Designing a minibinder against a halobacterial acetyltransferase

The target is an acetyltransferase from Halobacteria: MTDSKPYDEERIILVAVEDGEFAGFVYAKREQTVPTFQRSYDLHVIEVYVREASRQQGVASELLAAVESREKARECEWASVVVHVDNHTAQSLYEDHGFDVKRKFFAKRLE

The starting binder: SSKFSVISMPEYLQLIVKNLGIKDKGEVYKLFLEAFGKYVVDANGNEVPLSEEVKELIKELVDKYFQ

All structures and outcomes here are computed predictions, with no measured affinities behind them.

1. What happens with glutamine in place of the binder's Phe4, aspartate in place of Ile7 and methionine in place of Leu61? Phe4 rests against the target's Glu18, Gly58, Val59 and Glu62, Ile7 pairs backbones with target Val15 and touches Val17, and Leu61 meets target Tyr7. The modelled interaction gets much weaker, and the mutant cannot be placed reliably. Aspartate suits both a strand and a valine neighbour poorly, a plausible but untested cause.

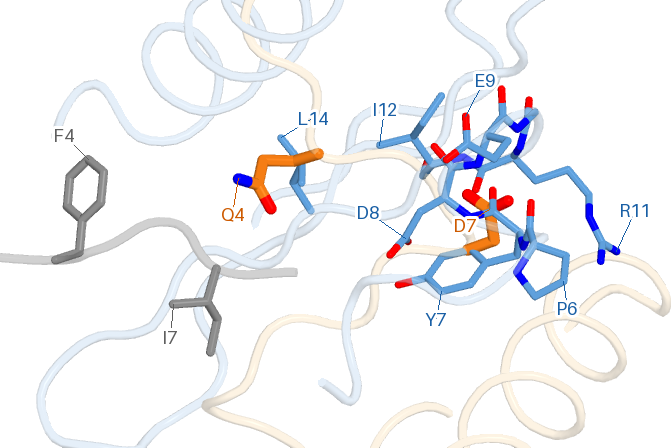
Glutamine 4 and aspartate 7, overlaid on the earlier pose near target Tyr7, Arg11 and Leu14, with old side chains gray, new ones orange and target residues blue. In every panel, a dashed line is a polar contact in that particular model; the discussion ignores those that don't recur across predictions.

2. How does the starting binder take methionine in place of Ala43 and arginine in place of Glu53? Ala43 grazes target Arg55, while Glu53 hydrogen-bonds to target Tyr27 and forms a salt bridge with Lys29. The modelled interaction weakens, leaving the pose uncertain. Arginine may well turn attraction to that lysine into repulsion.

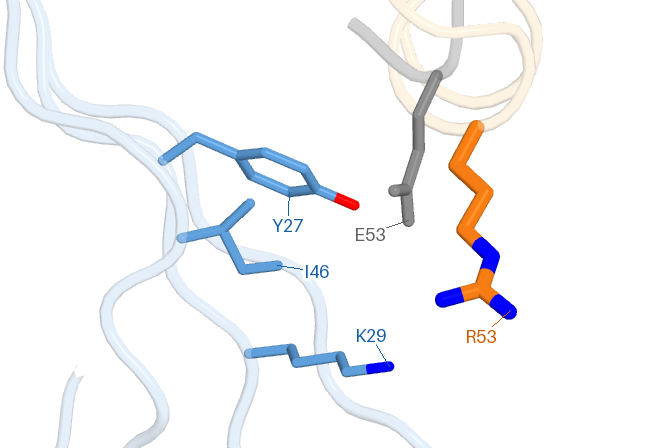
Arginine in place of Glu53, with target Tyr27, Lys29 and Ile46.

3. What about asparagine in place of Phe4, tryptophan in place of Val6, threonine in place of Pro10 and lysine in place of Tyr39? Phe4 covers the patch around target Val59, Val6 nestles among target Leu14, Ala16, Leu63 and Ala66, Pro10 touches target Tyr7, and Tyr39 has no regular partner. This mutant's modelled interaction is weaker, with no dependable pose. Tryptophan may be too large for the valine's niche.

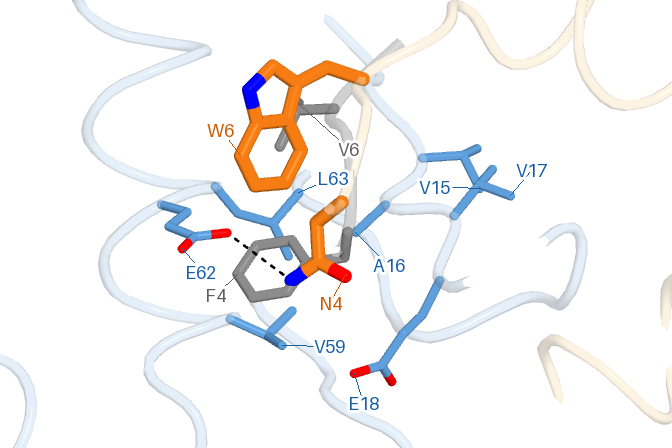
Tryptophan 6 and asparagine 4, with target Ala16, Glu18, Val59 and Leu63.

4. Suppose we put lysine in place of Tyr12, threonine in place of Val41, and aspartate in place of both Leu57 and Glu60? On the target, Tyr12 contacts Val15, Val17 and Phe22, Val41 makes a backbone hydrogen bond to Arg55, Leu57 lies among Tyr7, Arg11, Ile13 and Tyr27, and Glu60 pairs with Arg11. The modelled interaction gets weaker and no convincing complex forms. Charges at 12 and 57 are probably costly against such greasy surfaces.

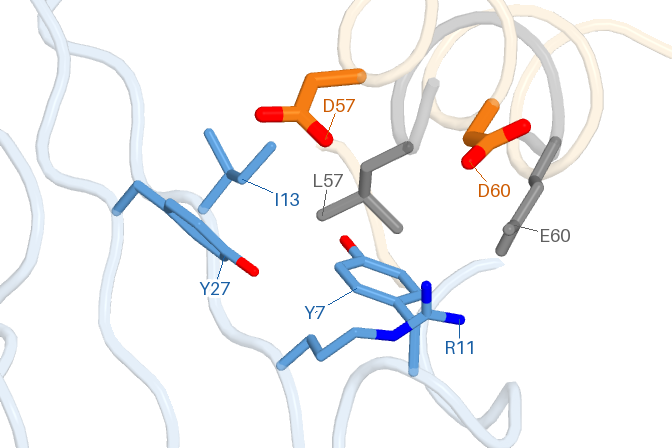
Aspartates 57 and 60, overlaid on the earlier pose, with target Tyr7, Arg11, Ile13 and Tyr27.

5. What comes of phenylalanine in place of both Ser5 and Tyr39, methionine in place of Tyr12 and isoleucine in place of Val54? Ser5 pairs backbones with target Val17, Tyr12 and Tyr39 sit as before, and Val54 leans on target Phe25 and Tyr27. A weaker modelled interaction results, without a trustworthy pose. Losing the ring at 12 could matter, but four mutations share the outcome.

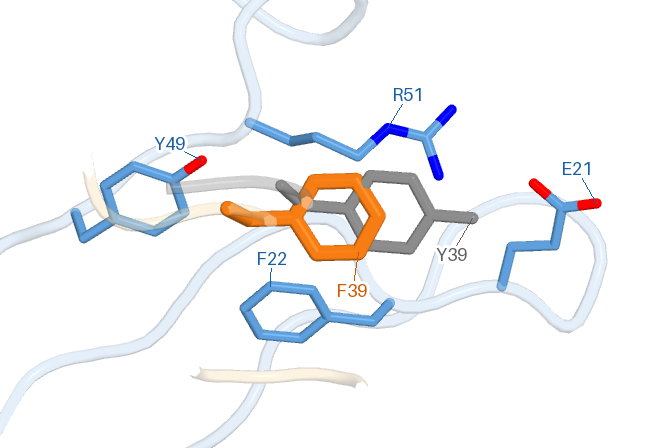
Phenylalanine in place of Tyr39, with target Phe22, Tyr49 and Arg51.

6. Where do we land with tryptophan in place of Phe4, alanine in place of Ser5, aspartate in place of Ile7 and phenylalanine in place of Tyr65? The first three belong to the strand running alongside target Val15 to Glu18, and Tyr65 touches target Lys5. The modelled interaction becomes far weaker, and the placement is unreliable. Both large losses so far include aspartate at 7, which suggests that it upsets the strand pairing, although both also alter position 4.

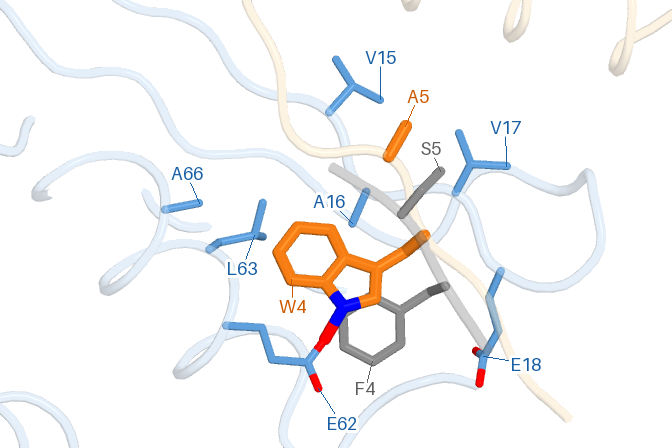
Tryptophan 4 and alanine 5, with target Val17, Glu18 and Glu62.

7. What follows from histidine in place of Ser5, leucine in place of Tyr12 and isoleucine in place of Glu53? The original residues engage the target's Val17 backbone, its Val15, Val17 and Phe22 patch, and its Tyr27 and Lys29, respectively. The modelled interaction weakens, and no clear pose emerges. Isoleucine can make neither of the glutamate's polar bonds, a likely contribution.

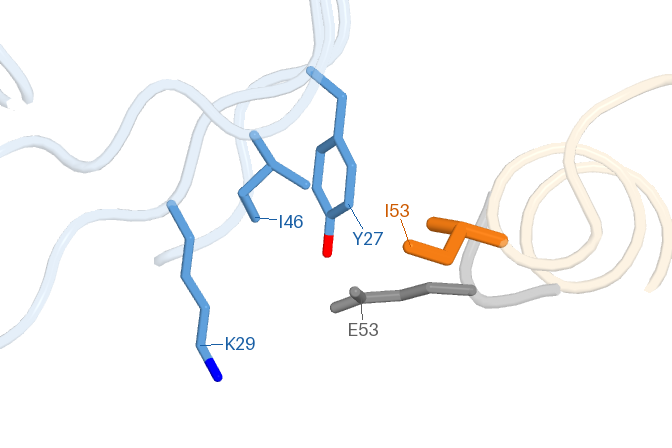
Isoleucine in place of Glu53, with target Tyr27 and Lys29.

8. And with tyrosine in place of both Lys3 and Phe36, plus phenylalanine in place of Tyr12? Lys3 brushes target Glu18, Phe36 meets target Phe22 and Phe25, and Tyr12 also reaches Phe22. The modelled interaction is weaker and the pose doubtful, so the starting binder remains the current lead. A hydroxyl at 36 might sit badly among those rings, but the contacts cannot settle the cause.

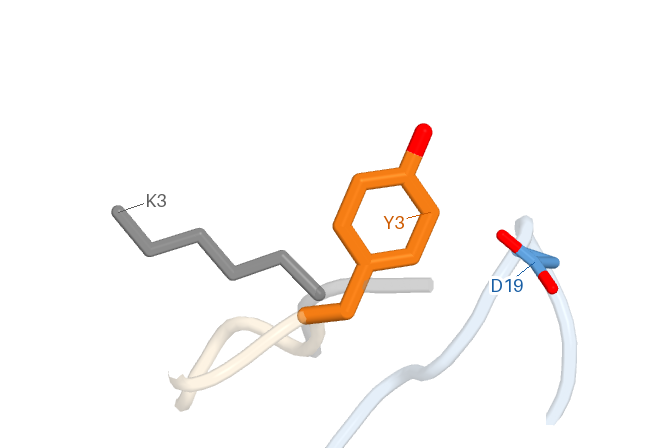
Tyrosine in place of Lys3, with target Asp19.

9. What do aspartate in place of Glu11 and isoleucine in place of Asp42 do? Glu11 makes no lasting contact, and Asp42 has a backbone hydrogen bond to target Arg55. The modelled interaction is essentially unchanged, and the mutant is not kept. Ile42 only skims target Asn87, and both it and binder Val41 lack the earlier bonds to Arg55, so those bonds appear dispensable.

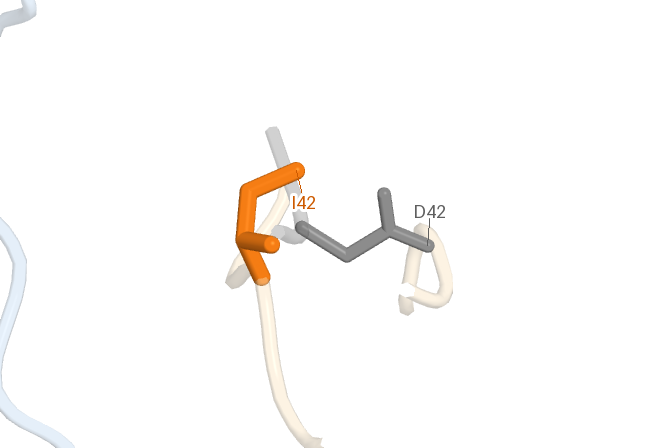
Isoleucine in place of Asp42, with the old binder overlaid on the new pose and no target residue near enough to draw.

10. How about leucine in place of Met9 and alanine in place of Glu60? Met9 pairs backbones with target Ile13 and touches Ile13 and Val15, while Glu60 forms a salt bridge with target Arg11. The modelled interaction gets stronger, and this mutant becomes the current lead. Leu9 keeps both contacts with Ile13, Ala60 lightly touches target Ser4 and Pro6, and binder Leu15 now reaches target Val17. The salt bridge and a few other contacts disappear, so the contacts hardly explain the gain, and neither mutation can take sole credit.

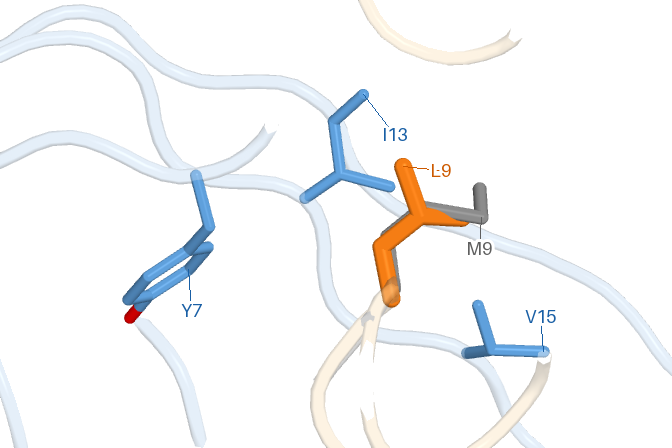
Leucine in place of Met9, with target Tyr7, Ile13 and Val15.

11. How does the current lead respond to leucine in place of Phe36 and asparagine in place of Asp42? Phe36 now spans target Ile13, Phe22 and Phe25, and Asp42 has no consistent partner. The modelled interaction weakens. Asn42 finds no partner either, Leu36 retains only Phe22, and binder Leu15 leaves target Val17. Leucine probably lacks the reach to cover both target rings.

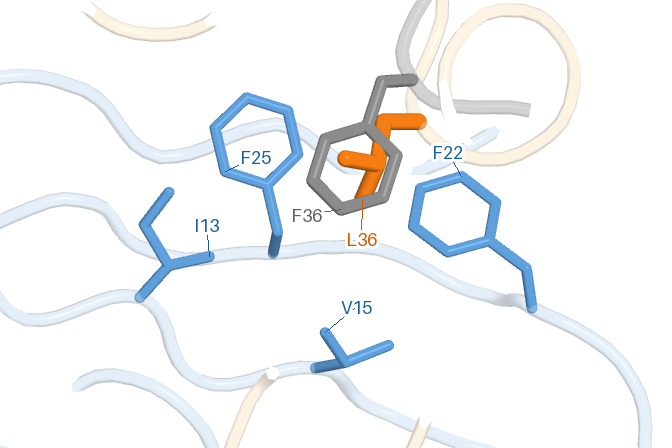
Leucine in place of Phe36, with target Ile13, Phe22 and Phe25.

12. What if we put methionine in place of Phe36, aspartate in place of Tyr39 and isoleucine in place of Ala43? Phe36 spans the same three residues, Tyr39 has no steady partner, and Ala43 grazes target Asn87. A stronger modelled interaction makes this the current lead. The long, flexible Met36 holds both Phe22 and Phe25, Asp39 pairs backbones with target Glu52, and Ile43 settles against Thr89, Ala90 and Leu93 on a target helix. Binder Lys3 also engages target Glu18 and Gln57. The added loop anchorage is a likely reason, though the mutations are not tested separately.

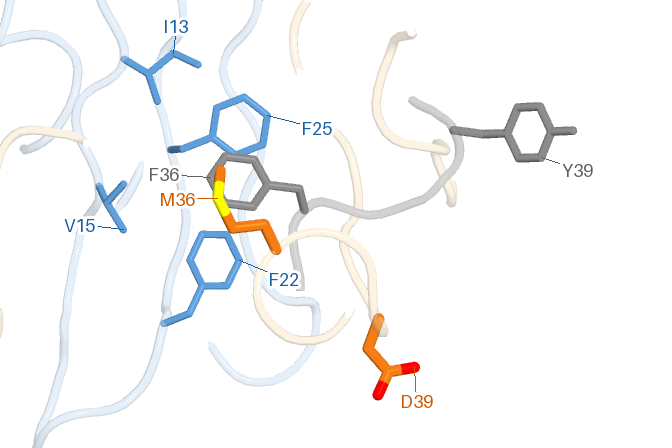
Methionine 36 and aspartate 39, with target Ile13, Val15, Phe22 and Phe25.

13. What is the effect of leucine in place of Lys3, alanine in place of Leu15, isoleucine in place of Met36 and asparagine in place of Glu53? On the target, Lys3 bonds to Glu18 and Gln57, Leu15 brushes Val17, Met36 spans Phe22 and Phe25, and Glu53 holds Tyr27 and Lys29. The modelled interaction gets much weaker, with no credible pose. Giving up two salt bridges while shortening two hydrophobic side chains probably removes too much support.

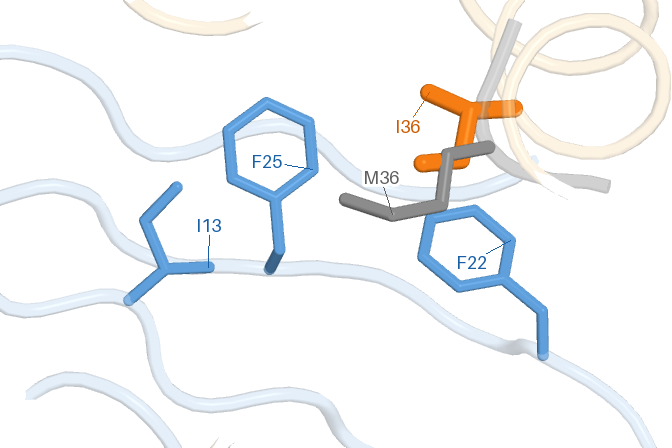
Isoleucine in place of Met36, overlaid on the earlier pose, with target Ile13, Phe22 and Phe25.

14. Where do arginine in place of Phe4 and phenylalanine in place of Tyr12 take us? Phe4 lies against target Val59 and the acidic Glu18 and Glu62, and Tyr12 covers target Val15, Val17 and Phe22. The modelled interaction strengthens, and both mutations enter the current lead. Arg4 still touches Val59, forms salt bridges with both glutamates and hydrogen-bonds to the backbone of target Gln57, which binder Lys3 releases. Phe12 keeps the tyrosine's contacts and also appears in the weaker mutant 8, so the likelier source of the gain is arginine's charge, which glutamine, asparagine and tryptophan all lack.

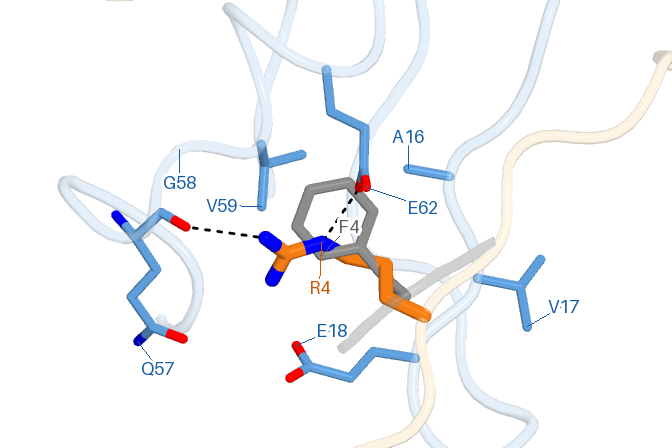
Arginine in place of Phe4, with target Glu18, Gln57, Val59 and Glu62.

15. What about aspartate in place of Ser8 and leucine in place of Ala60? Ser8 lightly touches target Ile13, Leu14 and Arg70, and Ala60 sits against target Pro6. The modelled interaction is far weaker. Asp8 makes only glancing contacts, with no salt bridge to Arg70, Leu60 still meets Pro6, and binder Leu15 and Val54 lose target Val17 and Ile13, respectively. An unpaired charge beside the strand or extra bulk at 60 may be responsible, but these modest shifts do not account for so large a loss.

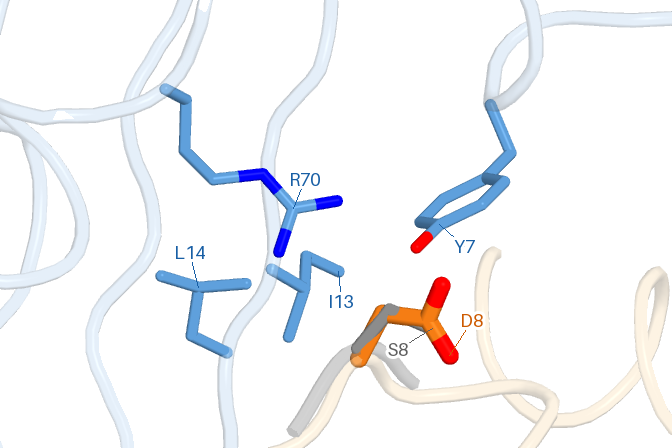
Aspartate in place of Ser8, with target Tyr7, Ile13, Leu14 and Arg70.

16. What happens with asparagine in place of Ser1, arginine in place of Ser5, valine in place of Ala35 and glutamate in place of Pro49? Ser1 and Pro49 have no regular partners, Ser5 pairs backbones with target Val17, and Ala35 grazes target Phe22. The modelled interaction gets stronger, and all four mutations are kept. Asn1 stays free, Arg5 preserves the pairing, Val35 presses on Phe22, and Glu49 skims target Tyr49. Binder Val40 gains target Val50 and Arg51, and Ile43 gains target Tyr94, so a snugger helix and loop may explain the improvement.

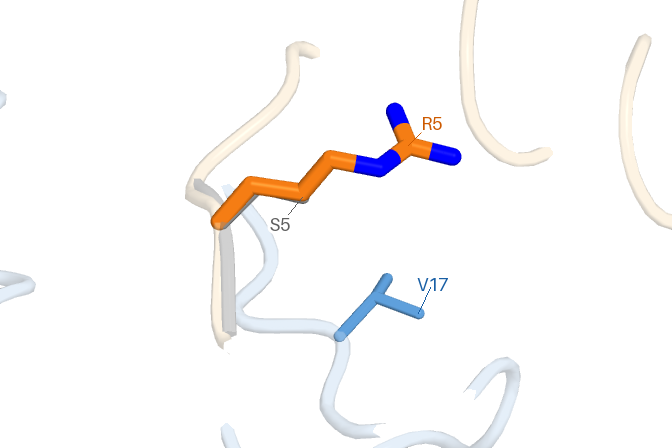
Arginine in place of Ser5, with target Val17.

Mutant 16, which also carries the mutations of mutants 10, 12 and 14, is the best design, with a confidently predicted interface and a modelled interaction far stronger than at the start: NSKRRVISLPEFLQLIVKNLGIKDKGEVYKLFLEVMGKDVVDINGNEVELSEEVKELIKALVDKYFQ

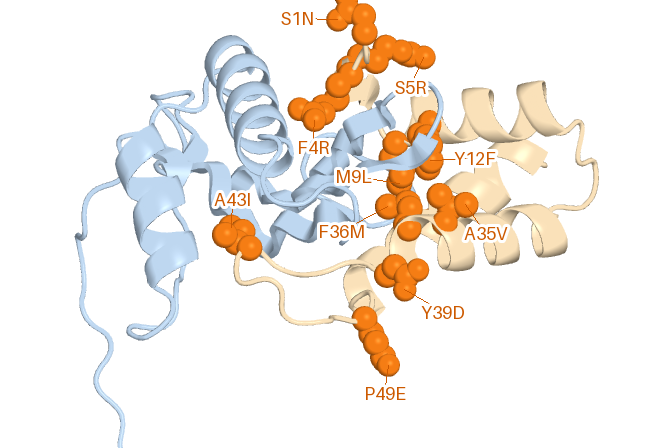
The final complex, with the target pale blue, the binder pale orange and side chains that differ from the start as orange spheres.

What, then, does this target want? The predictions favor a binder strand that pairs with target Val15 and Val17, with arginine at 4 between the target's glutamates, a compact hydrophobic residue at 6, isoleucine at 7 and leucine at 9. Around target Phe22 and Phe25, they favor an aromatic ring at binder position 12, valine at 35 and methionine or phenylalanine at 36. The binder's loop does best with backbone bonds from 39 and 41 and isoleucine at 43 against the helix bearing target Leu93. The last binder helix keeps glutamate at 53 for target Tyr27 and Lys29, hydrophobic residues at 54, 57 and 61, and a small alanine at 60.

The predictions argue against aspartate at binder positions 7, 8 or 57, tryptophan at 6, nonaromatic residues at 12, leucine or isoleucine at 36, and any of the tested replacements for Glu53. Since every mutant combines several mutations, each of these preferences remains an inference.